A phenylalanine in a loop marks this site on the target, UPF0102 protein DDZ66_07935 from Bacillota. The binder is an 82-residue minibinder. All structures and effects on binding described here are computed, not measured.

Target sequence: MNLGEQLAKEYLLGQGLQFVEANFRLRMGEIDLIMKDGETLVFVEVKYRTSERWGTSVEQVTGRKIQKIKRVAQGYLQGYFQDAPYVRFDVIGISPCGAGYRFNWVKGAFE

Starting binder: DDDDEDALAVIEDGLIIYKRQLALLEASASPGATASQKISPRQRRFAVDFKNSLRDAIVAYAENGGDEEDVDRVYNELKGLQ

A model of the two together, with the target as the first chain:
Amino acid sequence: MNLGEQLAKEYLLGQGLQFVEANFRLRMGEIDLIMKDGETLVFVEVKYRTSERWGTSVEQVTGRKIQKIKRVAQGYLQGYFQDAPYVRFDVIGISPCGAGYRFNWVKGAFE
Amino acid sequence: DDDDEDALAVIEDGLIIYKRQLALLEASASPGATASQKISPRQRRFAVDFKNSLRDAIVAYAENGGDEEDVDRVYNELKGLQ
Repeated sequence: MNLGEQLAKEYLLGQGLQFVEANFRLRMGEIDLIMKDGETLVFVEVKYRTSERWGTSVEQVTGRKIQKIKRVAQGYLQGYFQDAPYVRFDVIGISPCGAGYRFNWVKGAFE
Repeated sequence: DDDDEDALAVIEDGLIIYKRQLALLEASASPGATASQKISPRQRRFAVDFKNSLRDAIVAYAENGGDEEDVDRVYNELKGLQ
């Protein structure tokens, strides 16, 4: 798990979400984080920036990246036998901010 | 186009997913299984249908010019998961 993913995980745990899995990989793509928000299974794309000038770049998830994330999530769900879970796709942007980090968490960033 | 490589990648991803399904089925059969770990007949049927679909995809890959060594590898992997 890289630094951005670790920071995102810790931030989301602090927001009350539960950790399920990191770095779920298929040959077709990867999901950075899988979390639970109550009964909702949340697939999280992490956007870590090395410069503050990229600040609010969560809107940079392309349509091709979105489709790839959805396909990988579909595969995860096929291996996941729980009754009809609610699912959500989140994006969390992380950038340096002084001595710490700024988080921009977009719930339901795409469907 | 890269369609032959895409077909093999879909098959290999299917094997990853099927392995997860099998792990859940095995957990549900364990003596210590909780109520939340029990697998319904519908879920068992879905796993059977998924395996059959994966086998059909391997056959189609072979029939459409898939590399013989790759076909043998993924077929034997699927067969060994029972």

That phenylalanine is the target's Phe81, and both interface helices of the starting binder gather around it. The first helix also runs past the target's Leu26, Arg27 and Met28.

What happens when the binder's first helix takes I16K and L25P? A large loss is predicted, with no reliable placement on the target. Ile16 rests against the target's Leu26, and Leu25 against Phe81. Lysine brings charge to a greasy contact and proline disrupts helices, so either could be responsible.

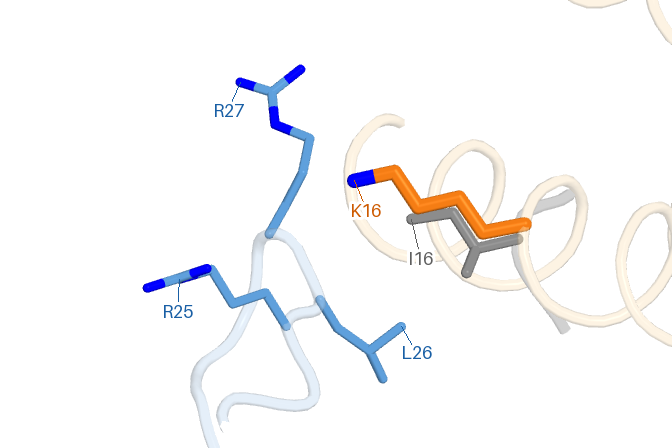
I16K overlaid on the earlier pose near Leu26 and Arg27, with the old side chain gray, the new one orange and target residues blue. Only one of the repeated predictions is pictured each time, with dashes for its possible hydrogen bonds; the discussion ignores those that don't recur across predictions.

How does E12Q with R20E fare, in the same helix? The modelled interaction gets much weaker, and its geometry becomes uncertain. The binder's Glu12 forms a salt bridge with the target's Arg27, and its Arg20 with Glu21. Neutralizing one and reversing the other probably undoes this charge matching.

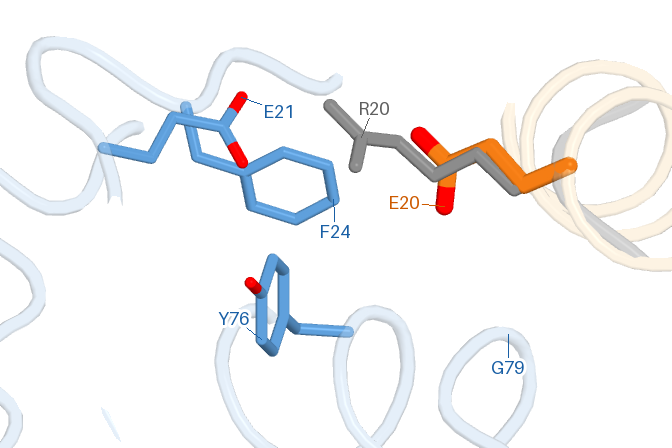
R20E overlaid on the earlier pose near the target's Glu21 and Phe24.

What about D13L in the first helix and F46V in the second? This mutant is predicted to bind far worse and has no dependable pose. The binder's Asp13 hydrogen-bonds to the backbone of the target's Arg27 and Met28, which a leucine side chain cannot do. Valine also has less reach than Phe46, which lies against the target's Gln78 and Phe81.

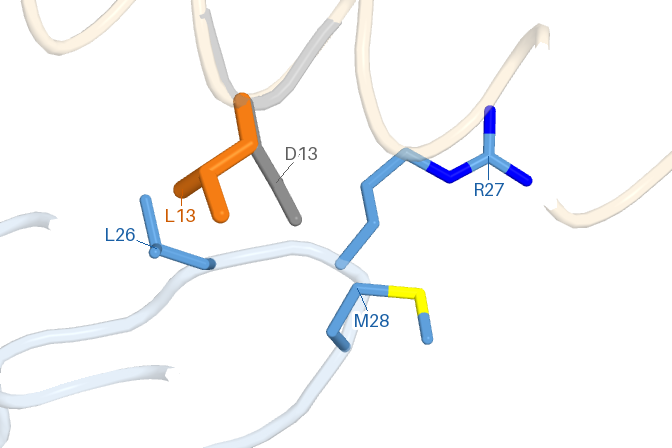
D13L overlaid on the earlier pose beside the target's Leu26, Arg27 and Met28.

And D13N, paired with L24M in the first helix? Binding is predicted to weaken, again without a trustworthy pose. Asparagine keeps aspartate's size but loses its charge, perhaps loosening the hold on the target's backbone. Methionine may also fit the target's Phe81 differently from Leu24.

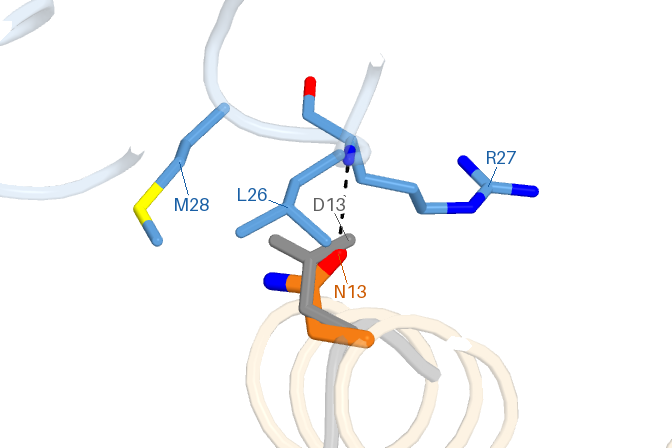
D13N beside the target's Leu26, Arg27 and Met28.

What do E12F and I16P do to the starting design? They are predicted to diminish binding, and the binder's position is unclear. Phenylalanine cannot form a salt bridge with the target's Arg27, while proline may bend the first helix where it meets Leu26.

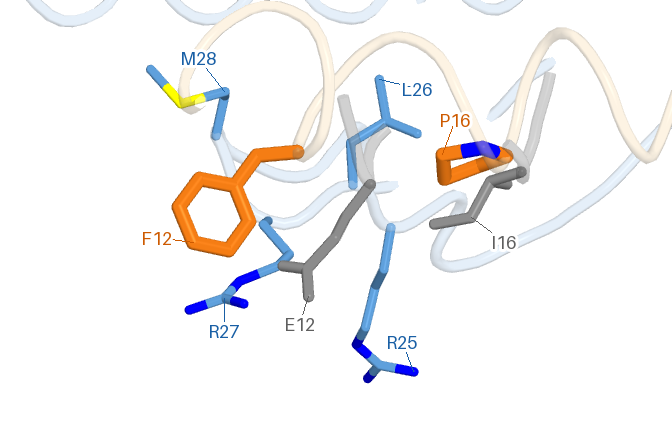
E12F and I16P overlaid on the earlier pose near the target's Leu26 and Arg27.

Suppose A9I in the first helix accompanies F46R in the second? The result is a predicted gain, and this becomes the best design so far. Ile9 settles against the target's Arg27, which alanine only grazed, and the binder's Arg20 gains contact with Tyr76. Arg46 merely brushes the target's Gln78 and Phe81, where phenylalanine packed. Isoleucine's added surface is a plausible cause, though the substitutions are not tested separately.

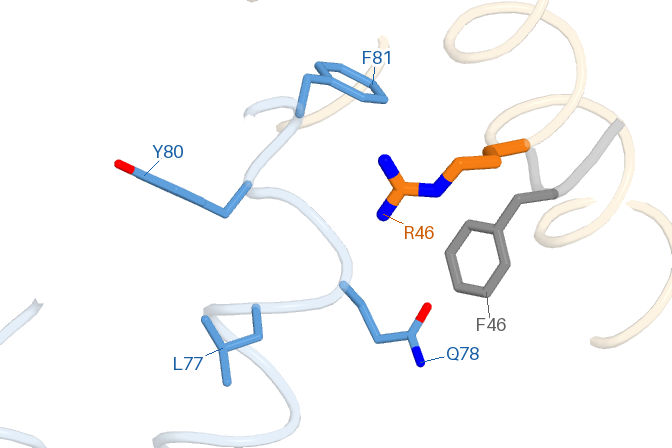
F46R near the target's Leu77, Gln78, Tyr80 and Phe81.

How does that design respond to I17Y and F50I, one in each helix? It is predicted to bind much worse, with no clear docking position. The binder's Ile17 fits against the target's Leu26, Gly75 and Gln78, where tyrosine may be too bulky. Isoleucine could also alter the contact that Phe50 makes with Gln78.

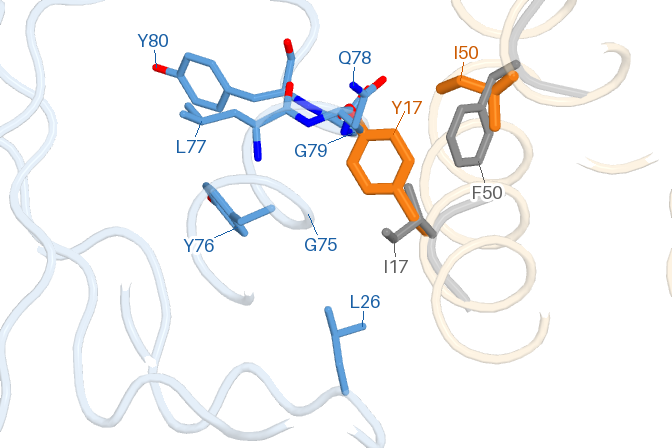
I17Y and F50I overlaid on the earlier pose near the target's Leu26, Gly75 and Gln78.

What comes of D4L and Q21M, both in the first helix? The modelled interaction gets stronger, and both are carried forward. Position 4 has no lasting target contact either way. Met21 still touches the target's Phe81 but gives up glutamine's hydrogen bond to the Gln78 backbone, and Ile17 loses contact with Gln78. The binder's Arg46 now bonds to that backbone, a handover that may contribute.

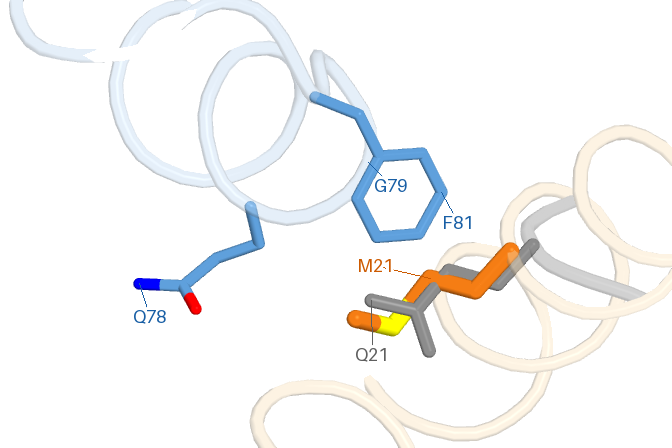
Q21M beside the target's Gln78, Gly79 and Phe81.

What if I17Y comes with F50L? A steep loss is predicted, and no convincing complex forms. Leucine offers the target's Gln78 less surface than Phe50. Still, both tyrosine mutants fare similarly, suggesting that the space by the target's Leu26 and Gly75 suits the smaller Ile17.

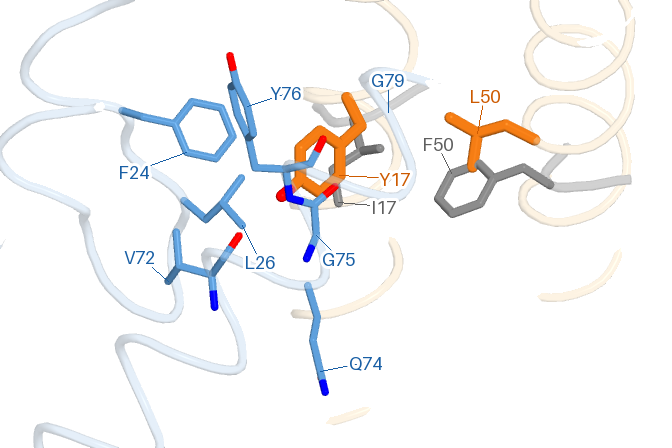
I17Y and F50L, with target residues including Leu26, Gly75 and Tyr76.

How about D13V, with Q43F in the second helix? These are predicted to weaken binding greatly, leaving the pose in doubt. Neither new side chain can keep its predecessor's hydrogen bonding to the target's backbone: Asp13 at Arg27 and Met28, or Gln43 at Phe81.

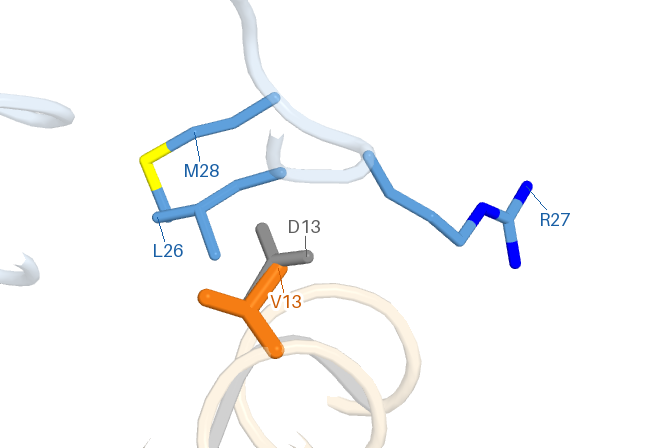
D13V overlaid on the earlier pose beside the target's Leu26, Arg27 and Met28.

Where do D13Q and R20A lead? To a large predicted loss, without a credible binding arrangement. Glutamine is longer than Asp13 and uncharged, so it may fit the target's loop poorly. Alanine removes Arg20's salt bridge to the target's Glu21 and its packing against Phe24 and Tyr76.

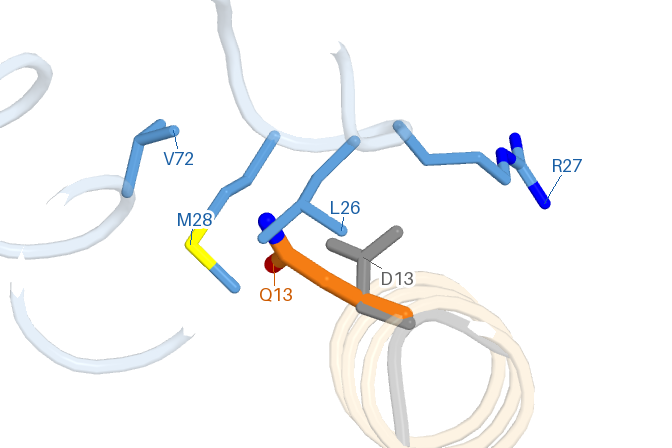
D13Q overlaid on the earlier pose near the target's Leu26, Arg27 and Met28.

What is the effect of Q43R together with L81A, near the binder's tail end? The mutant is predicted to bind worse. Like glutamine, Arg43 lies against the target's Phe81 and bonds to its backbone. The binder's own position 81 makes no steady contact before or after, so the contacts leave this unexplained.

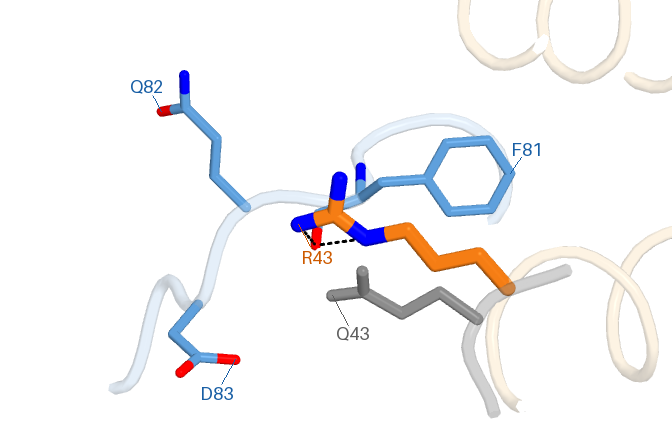
Q43R beside the target's Phe81, Gln82 and Asp83.

What happens with Q43F and F50L, both in the second helix? Together they are predicted to boost binding, giving a new best design so far. Phe43 trades a backbone hydrogen bond for packing against the target's Tyr80 and Phe81, plausibly a good aromatic match, while Leu50 stays on Gln78.

The binder's Met21 shifts from Phe81 to Gln78 and Gly79, and Ile17 regains Gln78, although Ile39 leaves Phe81 and Arg20 leaves Tyr76. Both substitutions appeared in earlier predicted losses, which now points toward their partners there, D13V and I17Y.

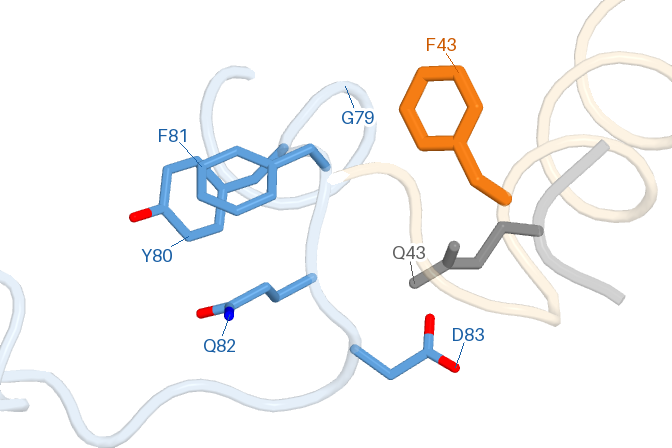
Q43F beside the target's Tyr80 and Phe81.

How do E12N and F43Y compare with that design? The modelled interaction gets weaker. Asn12, short and neutral, loses the salt bridge and scarcely reaches the target's Arg27. Tyr43 keeps the aromatic contacts and adds a hydrogen bond to the target's Gly79 backbone, while Met21 leaves Gln78. The missing salt bridge is a likely cause, but tyrosine may share responsibility.

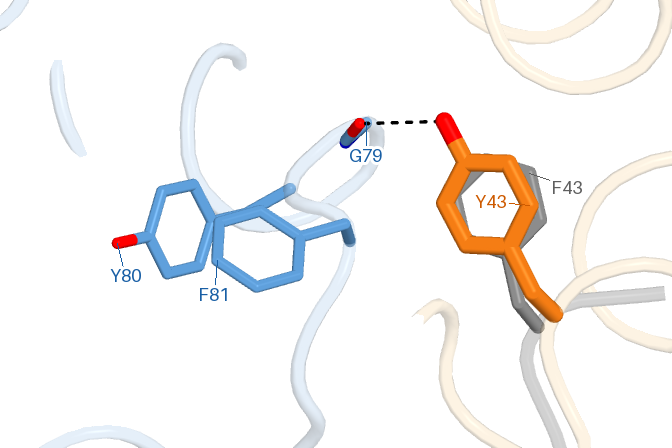
F43Y beside the target's Gly79, Tyr80 and Phe81.

And F43R combined with L50F? Binding is predicted to diminish sharply. Arg43 bonds to the target's Phe81 backbone but abandons Tyr80, and Phe50 only skims Gln78. The binder's Met21 swings back to Phe81, and Ser40 loses its hydrogen bond to the target's Asp83. Added contacts, Arg20 with Tyr76 and Arg46 with Phe81, apparently do not compensate.

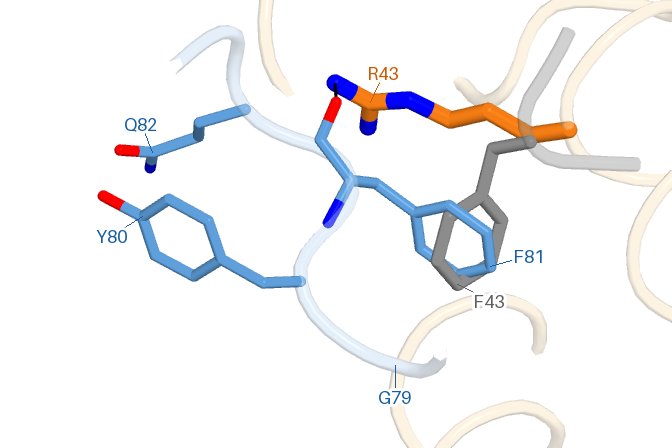
F43R beside the target's Tyr80, Phe81 and Gln82.

What do L24H and R46N bring, one in each helix? A predicted loss. His24 reaches the target's Phe81, whereas leucine only grazed Gly79, and Ile39 returns to Phe81 as Ile9 leaves Met28. Asn46 keeps none of arginine's hydrogen bonds to the target's Gln78 and Tyr80 backbone, nor its salt bridge with Asp83. Its shorter, neutral side chain probably costs more than histidine adds.

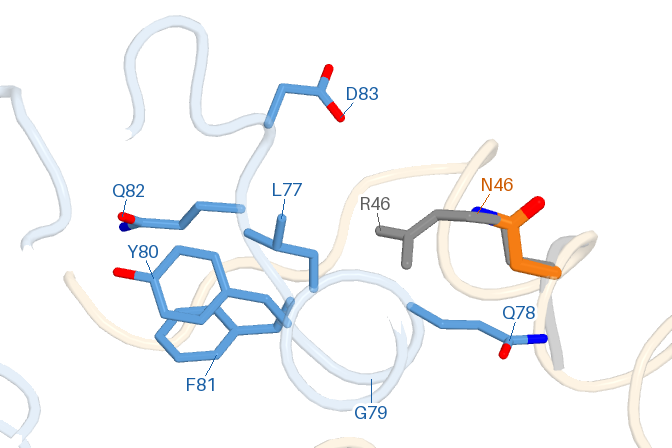
R46N near the target's Gln78, Tyr80 and Asp83.

The best design overall carries D4L, A9I, Q21M, Q43F, F46R and F50L. It is predicted to bind far better than the start, with a confidently modelled interface.

Final binder: DDDLEDALIVIEDGLIIYKRMLALLEASASPGATASQKISPRFRRRAVDLKNSLRDAIVAYAENGGDEEDVDRVYNELKGLQ

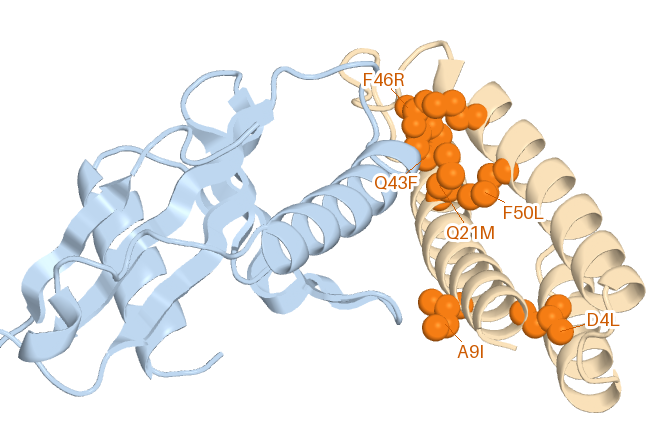
The final complex, with the target pale blue, the binder pale orange and substituted side chains as orange spheres.

So what does this target want from a binder? Every mutant pairs two substitutions, so individual preferences are inferences. At the target's Arg27 and Met28, the predictions favor Asp13 bonding to the backbone, Glu12 and Glu5 supplying negative charge, and Ile9 adding nonpolar surface. They favor aliphatic Ile16 and Ile17 against the target's Leu26, and positive Arg20 opposite Glu21.

At the other end, they favor Met21 and Leu50 against the target's Gln78, aromatic Phe43 against Tyr80 and Phe81, and a long, positive Arg46 reaching the backbone and Asp83. They argue against replacing Asp13, removing the charges at 12, 20 or 46, and introducing tyrosine at 17, arginine at 43 or proline within the first helix.